Side-chain requirements of a nanobody against a DUF721 domain-containing protein

The site considered here, on a DUF721 domain-containing protein from Burkholderiales, poses a problem of mixed chemistry. Its helices present leucine and isoleucine among charged side chains, and a run of acidic residues lies nearby. A binder must cover nonpolar surface while compensating any charged group that it separates from water. All structures and outcomes below are computed predictions, not measurements.

The target sequence is: MRRPDAPPAPKTGGPAVPDPTPISQALAQHQGLARLGLLMQESQRRMALVAPALPGAMTRFVKPGPIDEDGWTLLAANAAVAAKLRQLQPRLEARLQEQGLQPSRVRIKVQQG

The starting nanobody sequence is: QGQLVESGGGLVQPGGSLRLSCADAGSKFLVLLRGWYRQAPGKERELVARILLSDDIYYADFVKGRFTISRDNAKSTLYLQMNSLKPEDTAMYYCAKVVFKRGGGEEEYWGQGTRVTVSA

Structure prediction before any mutation:
Amino acid sequence: MRRPDAPPAPKTGGPAVPDPTPISQALAQHQGLARLGLLMQESQRRMALVAPALPGAMTRFVKPGPIDEDGWTLLAANAAVAAKLRQLQPRLEARLQEQGLQPSRVRIKVQQG
Amino acid sequence: QGQLVESGGGLVQPGGSLRLSCADAGSKFLVLLRGWYRQAPGKERELVARILLSDDIYYADFVKGRFTISRDNAKSTLYLQMNSLKPEDTAMYYCAKVVFKRGGGEEEYWGQGTRVTVSA
């Protein structure tokens, strides 16, 4: 992957106060698809991190879902799997916290298929 | 949102080393990017190095292998190891982060900076 995403420098030749074009704007302009990729990679990483805490047979019925500023979603194949995941939820959140991953909240939703 | 607090700056001779730290205690949001910027008196702020959520790292050309960015997620701390320091590295060094916000927006946060002085 190429590294084109350096934040824009403040404008040259102007007043001593730099242009407030921020690091976040450079991220938005150069990483629209890269941001989606970053979020998908983090969701998959979190799944890999928590999977050992799941009963082995359960893992094929759980998929990593979206991550947002409030938490990370796990998608259960059905309500029975979701109920079992809710029992494990504090353990899953603790695993994320131990690795310093924020937000560490885990949401559980049933995937309708 | 948490506060970014830089430390580790100081006065050092050319060829010397410093390690800057940036503590991000209390952050609860997903951080997409963390980086170090510097600003010398009368000059524009410029990127030194940044690390993405994916651990992808970028260094400005002037770094030329002298600096190393790293992070410790468990301690919520970003580091910049600066070796082979030159007088032209003299600047205020700032830690920055970009967080993911609801609604698809992004918000940047800056520390207050730590001064690095490299003089013979």

Residues are numbered sequentially along each chain, not by an antibody scheme. Mutations are always in the binder, and target residues are marked as such. Each mutant is compared with the baseline, the best design so far, and only an improvement is carried forward.

The mutation R102->K alters a CDR3 arginine that forms a salt bridge with target D70 and meets target E69 through packing and a backbone hydrogen bond. The binder is predicted to hold the target about as firmly as before. Lysine keeps these contacts, which suggests that either long cationic side chain serves.

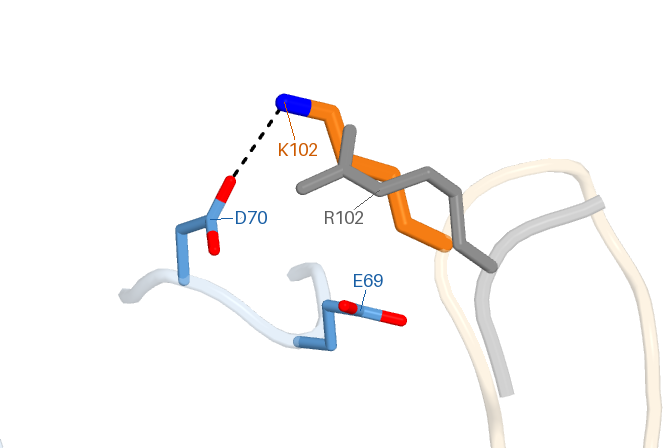
R102->K beside target E69 and D70, with the old side chain in gray, the new one in orange and target residues in blue. Dashes in these pictures mark polar contacts in a single prediction; a bond that most other predictions lack is treated as absent in the text.

E108->V replaces a CDR3 glutamate that lies against target P22 and I23 and hydrogen bonds to target S24 and the I23 backbone. The model estimates that it boosts binding, and this mutant becomes the baseline. Valine only grazes target S24, but the binder shifts: F100 reaches target E69, K101 makes a backbone hydrogen bond to target R35, and R102 pairs with target D68. The gain probably comes from this repositioning.

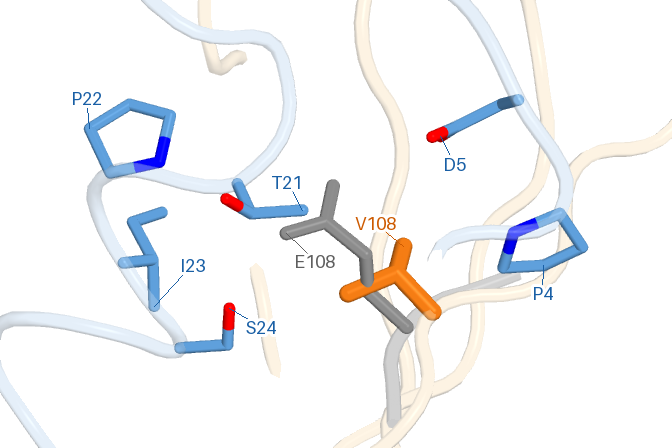
E108->V near target T21, P22, I23 and S24.

In L53->I + E107->L + Y109->F, only L53 of CDR2 starts with a steady partner, target E42. In the model, the combination appears to leave the binder worse at binding. I53 touches target L38 as well as E42, and L52 reaches target H30, while the new CDR3 residues stay unengaged. These contacts do not explain the loss.

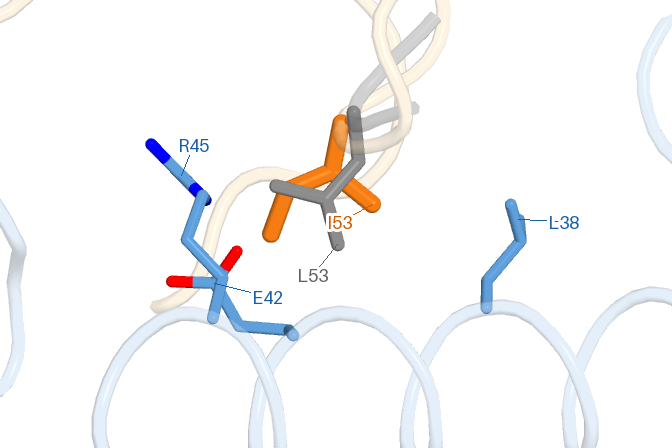
L53->I near target L38, E42 and R45.

F29->T + V98->T + E107->D changes a CDR1 ring that brushes target Q102 and P103, a CDR3 valine resting on target S24, and a glutamate without a steady partner. Its predicted effect is to strengthen binding, and all three mutations are kept. The new side chains touch little, but in the shifted complex R102 forms a salt bridge with target E69 and G105 a backbone hydrogen bond with target R35. The benefit may be indirect and cannot be assigned to one mutation.

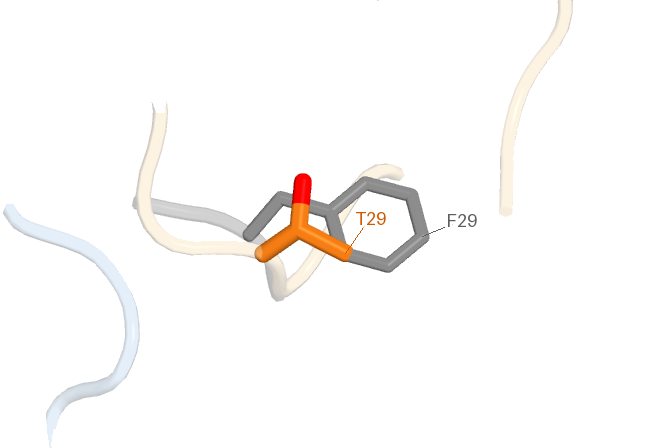
F29->T, with no target residue close enough to be drawn.

E106->D shortens a CDR3 acid that now makes only slight contact with target R35. With it, predicted binding improves, and the mutation joins the baseline. Aspartate forms a salt bridge with target R35, although G105 loses its bond to that residue and D55 a salt bridge to target R45. The shorter chain plausibly places its carboxylate better.

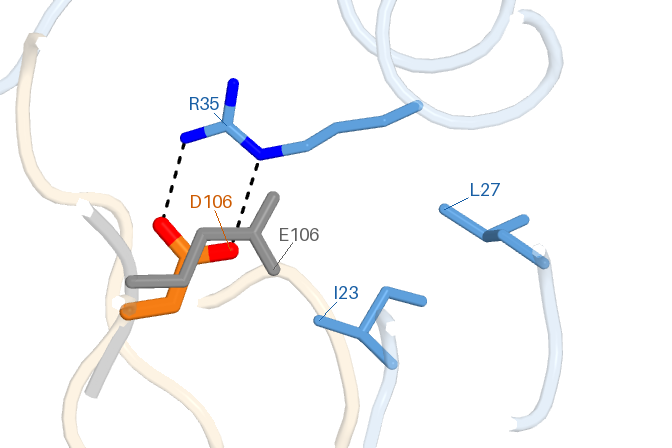
E106->D near target I23, L27 and R35.

L30->F enlarges a CDR1 leucine seated against target I67, D68 and P103. The binder is expected to hold the target less firmly. The ring also reaches target L39 and E69, but L33 and T98, both on target I23 in the baseline, leave it. Extra bulk here seems to pull another part of the interface away.

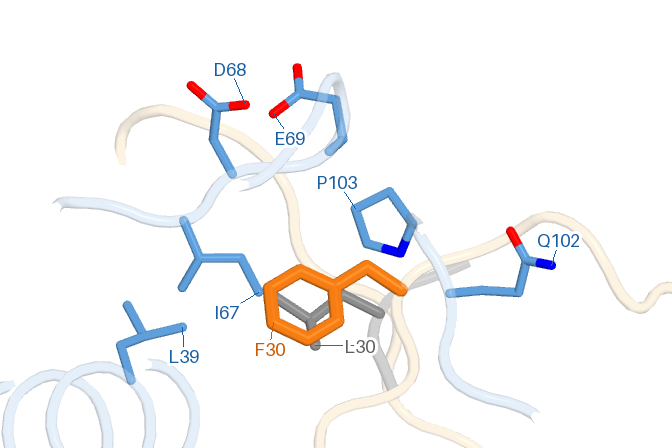
L30->F among target L39, I67, D68, E69 and P103.

In L32->F + K101->D + R102->Q, the leucine touches target I23, the lysine backbone bonds to target R35, and the arginine engages target D68, E69 and D70. The model estimates that binding is greatly diminished. F32 moves to target R35 and L39, D101 makes only glancing contacts, and Q102 retains just target E69. Removing positive charge beside an acidic patch is a likely cost, though the larger residue at 32 may contribute.

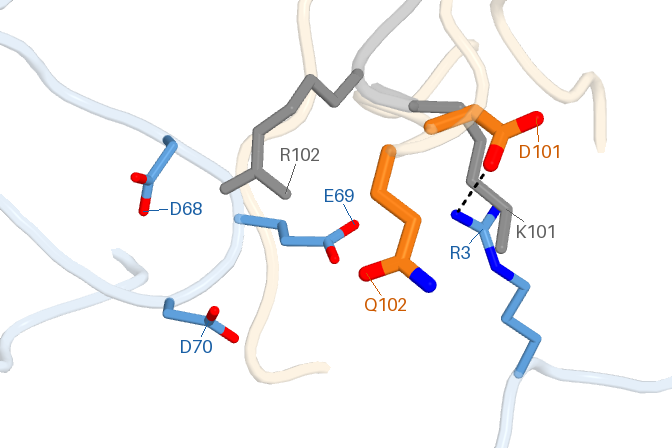
K101->D + R102->Q near target D68, E69 and D70.

K28->R exchanges a CDR1 lysine lying against target Q102. In the model, it appears to leave the binder no better or worse. Arginine keeps both the charge and the contact, and its guanidinium group seems to add nothing.

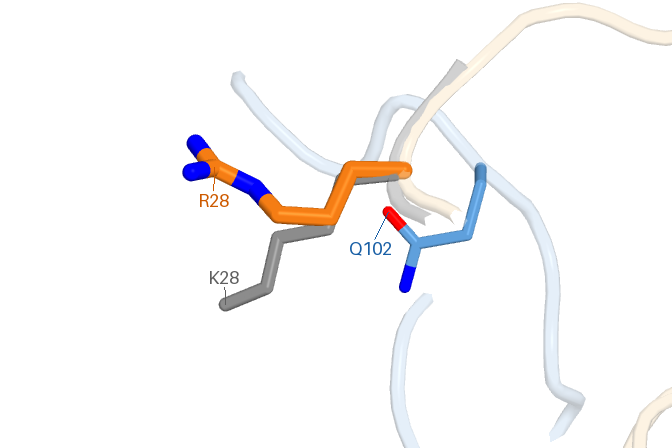
K28->R beside target Q102.

L32->A + S54->T + V108->L alters the leucine on target I23, a CDR2 serine skimming target L38 and Q41, and a valine with no lasting contact. The computed effect is to weaken binding severely. No reliable complex emerges, so the loss of nonpolar surface at 32 is only a possible cause.

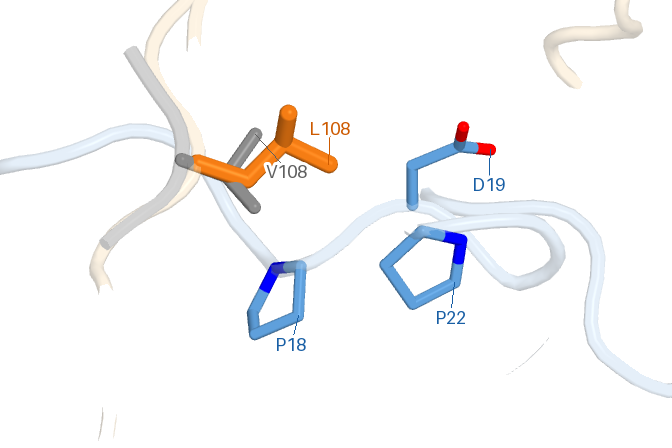
V108->L near target P18, D19 and P22, with the mutant laid onto the baseline pose.

L30->W puts tryptophan in place of the leucine against target I67, D68 and P103. With it, predicted binding weakens sharply, and the binder cannot be placed with confidence. Together with the milder loss for phenylalanine, this suggests limited room at position 30.

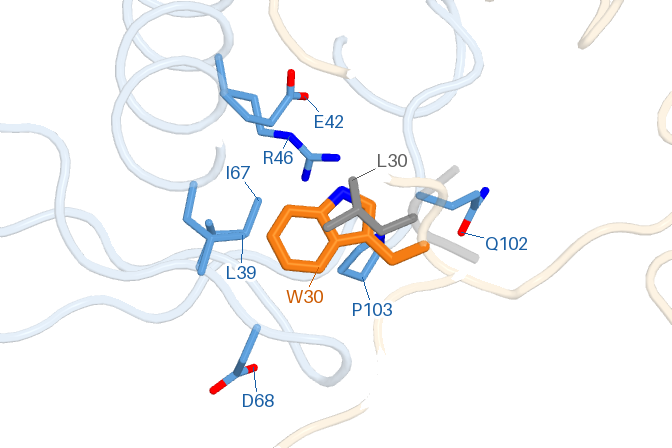
L30->W among target L39, E42, I67, D68 and P103.

L52->M changes a CDR2 leucine that rests on target L38. The binder is predicted to hold the target about as firmly. Methionine keeps the contact, presumably because it offers a similar amount of nonpolar surface.

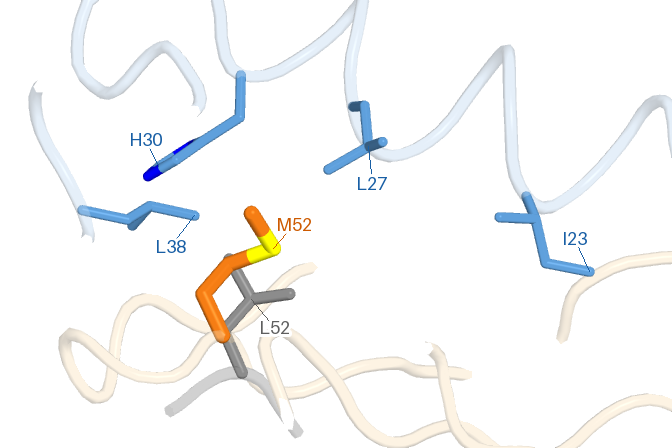
L52->M near target I23, L27, H30 and L38.

F100->K replaces the CDR3 ring that spans target R35, L39, D68 and E69. The model estimates that it diminishes binding. Lysine gains a salt bridge with target E69 but brings its charge close to target R35. K101 loses its bond to that arginine, and R102 its pairing with target D68. Repulsion and the missing ring probably outweigh the new ion pair.

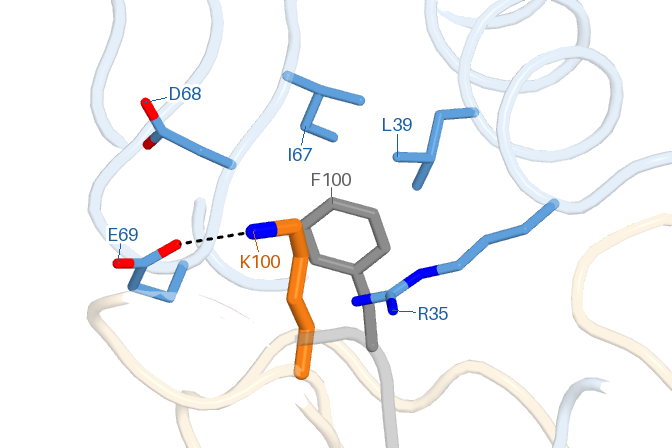
F100->K among target R35, L39, D68 and E69.

L30->W + L52->F + F100->Y enlarges the leucine on target I67, D68 and P103, the leucine on target L38, and the ring between target R35 and E69. In the model, the binder appears far worse at binding, and its placement is uncertain. L30->W is very damaging alone, so the other mutations cannot be judged.

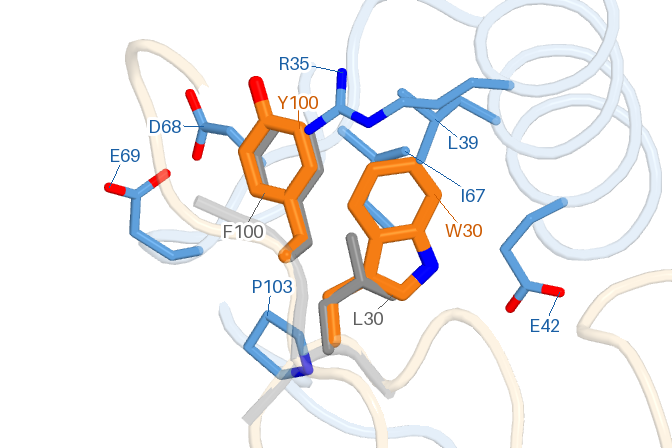
L30->W + F100->Y near target R35, L39, I67 and E69, with the mutant laid onto the baseline pose.

D106->W removes the aspartate paired with target R35. Its predicted effect is to weaken binding greatly, leaving no dependable structure to inspect. Tryptophan cannot form the salt bridge, and its bulk may also disturb the loop.

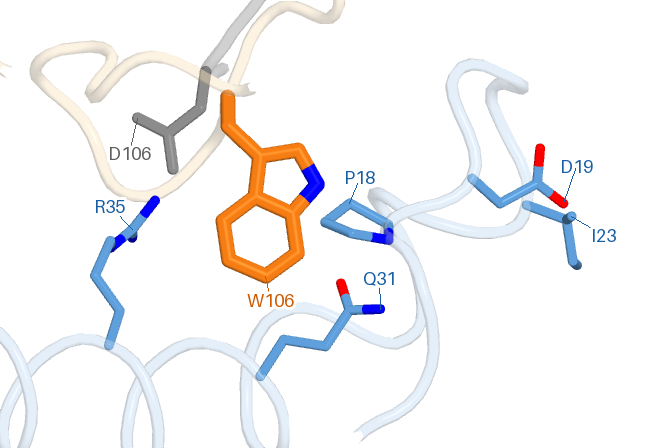
D106->W near target I23, Q31 and R35.

L32->W enlarges a CDR1 leucine on target I23. With it, modelled binding weakens greatly. The indole settles instead on target R35, L38 and L39, while L30 leaves target D68, N73 leaves target G100 and T98 leaves target I23. A large ring here appears to unseat the surrounding interface.

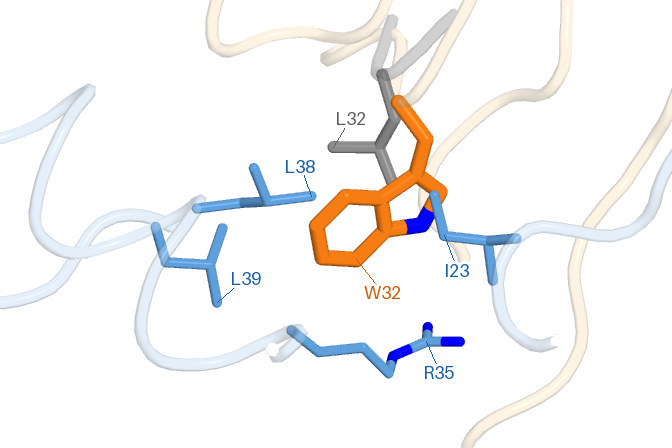
L32->W among target I23, R35, L38 and L39.

S27->G + L52->I + F100->L changes a CDR1 serine grazing target Q102, the leucine on target L38, and the ring across target R35, L39, D68 and E69. The binder is expected to hold the target much less firmly. I52 scarcely reaches target L38, L100 misses target E69, and K28 and L30 lose contacts. Looser packing is a plausible cause, but the contributions cannot be separated.

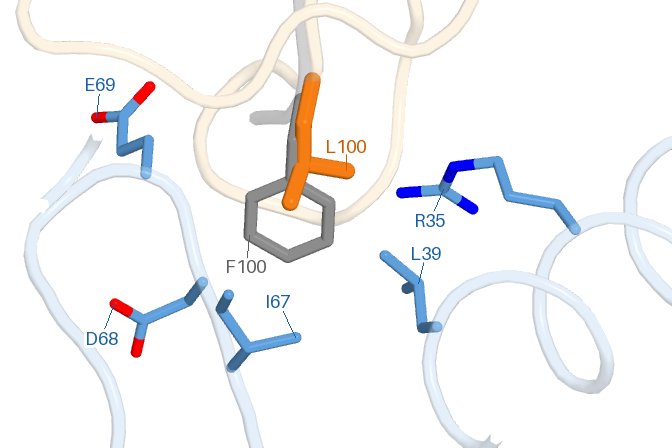
F100->L among target R35, L39, D68 and E69.

F100->I alone replaces the same ring on target R35, L39, D68 and E69. The model estimates that it diminishes binding. Isoleucine retains these partners, yet both the L30 contact and the R102 salt bridge with target D68 disappear. The flat ring may position its neighbors in a way that hydrophobicity alone does not.

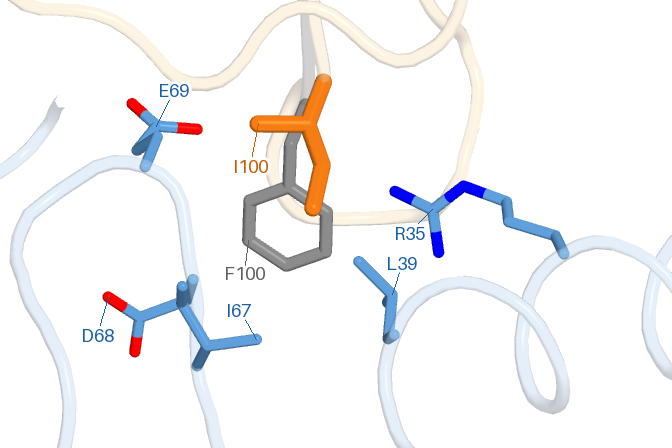
F100->I among target R35, L39, D68 and E69.

R102->W replaces the arginine that lies along target E69 and pairs with target D68 and D70. In the model, it appears to leave the binder far worse at binding. Tryptophan still touches target D68 and hydrogen bonds to target E69, but the salt bridges vanish, and L33 and T98 leave target I23. Given the earlier tolerance of lysine, charge is probably what matters.

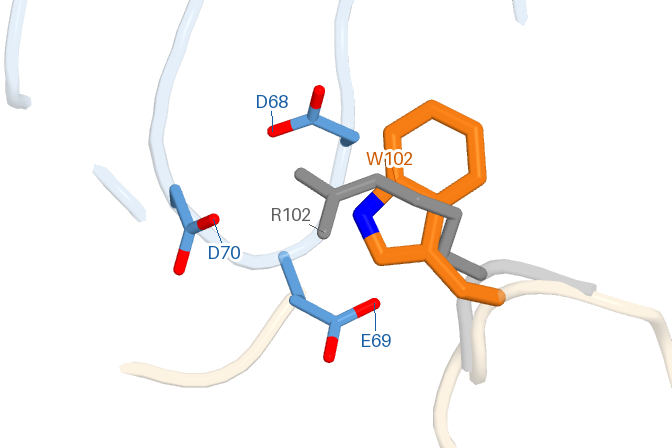
R102->W beside target D68, E69 and D70, with the baseline binder laid onto the new pose.

L33->I moves the branch point of a CDR1 side chain resting on target I23. Its computed effect is to leave binding about as it is. Isoleucine maintains the contact while T98 loses its own with target I23, suggesting that the threonine contact is dispensable.

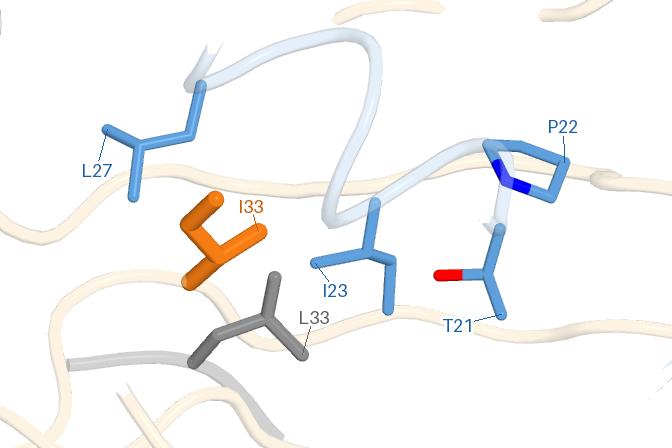
L33->I near target T21, P22, I23 and L27.

The best design of the series carries F29->T + V98->T + E106->D + E107->D + E108->V. It is predicted to bind far better than the starting nanobody, and its interface is modelled with confidence.

Its sequence is: QGQLVESGGGLVQPGGSLRLSCADAGSKTLVLLRGWYRQAPGKERELVARILLSDDIYYADFVKGRFTISRDNAKSTLYLQMNSLKPEDTAMYYCAKTVFKRGGGDDVYWGQGTRVTVSA

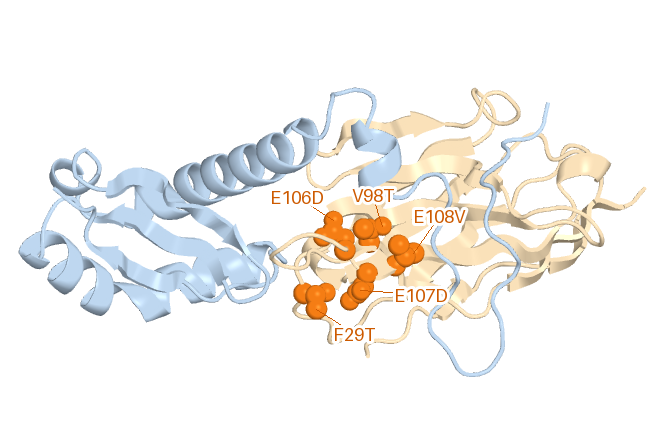
The whole final complex, with the target in pale blue, the binder in pale orange and side chains that differ from the start as orange spheres.

The predictions favor a CDR3 that matches both kinds of charge on this target: a cation at 102 for target D68 and D70, and aspartate at 106 for target R35. Between these patches, phenylalanine at 100 does better than lysine or isoleucine. Valine is preferred to glutamate at 108, apparently for its effect on how the binder sits, while T29, T98 and D107 are supported only as a group.

For the nonpolar surface, the predictions favor medium-sized side chains: leucine at 30 against target I67 and P103, leucine at 32 and leucine or isoleucine at 33 against target I23, and leucine or methionine at 52 against target L38. They argue against aromatic bulk at 30 or 32, and against trading the charge at 102 or 106 for a large neutral ring.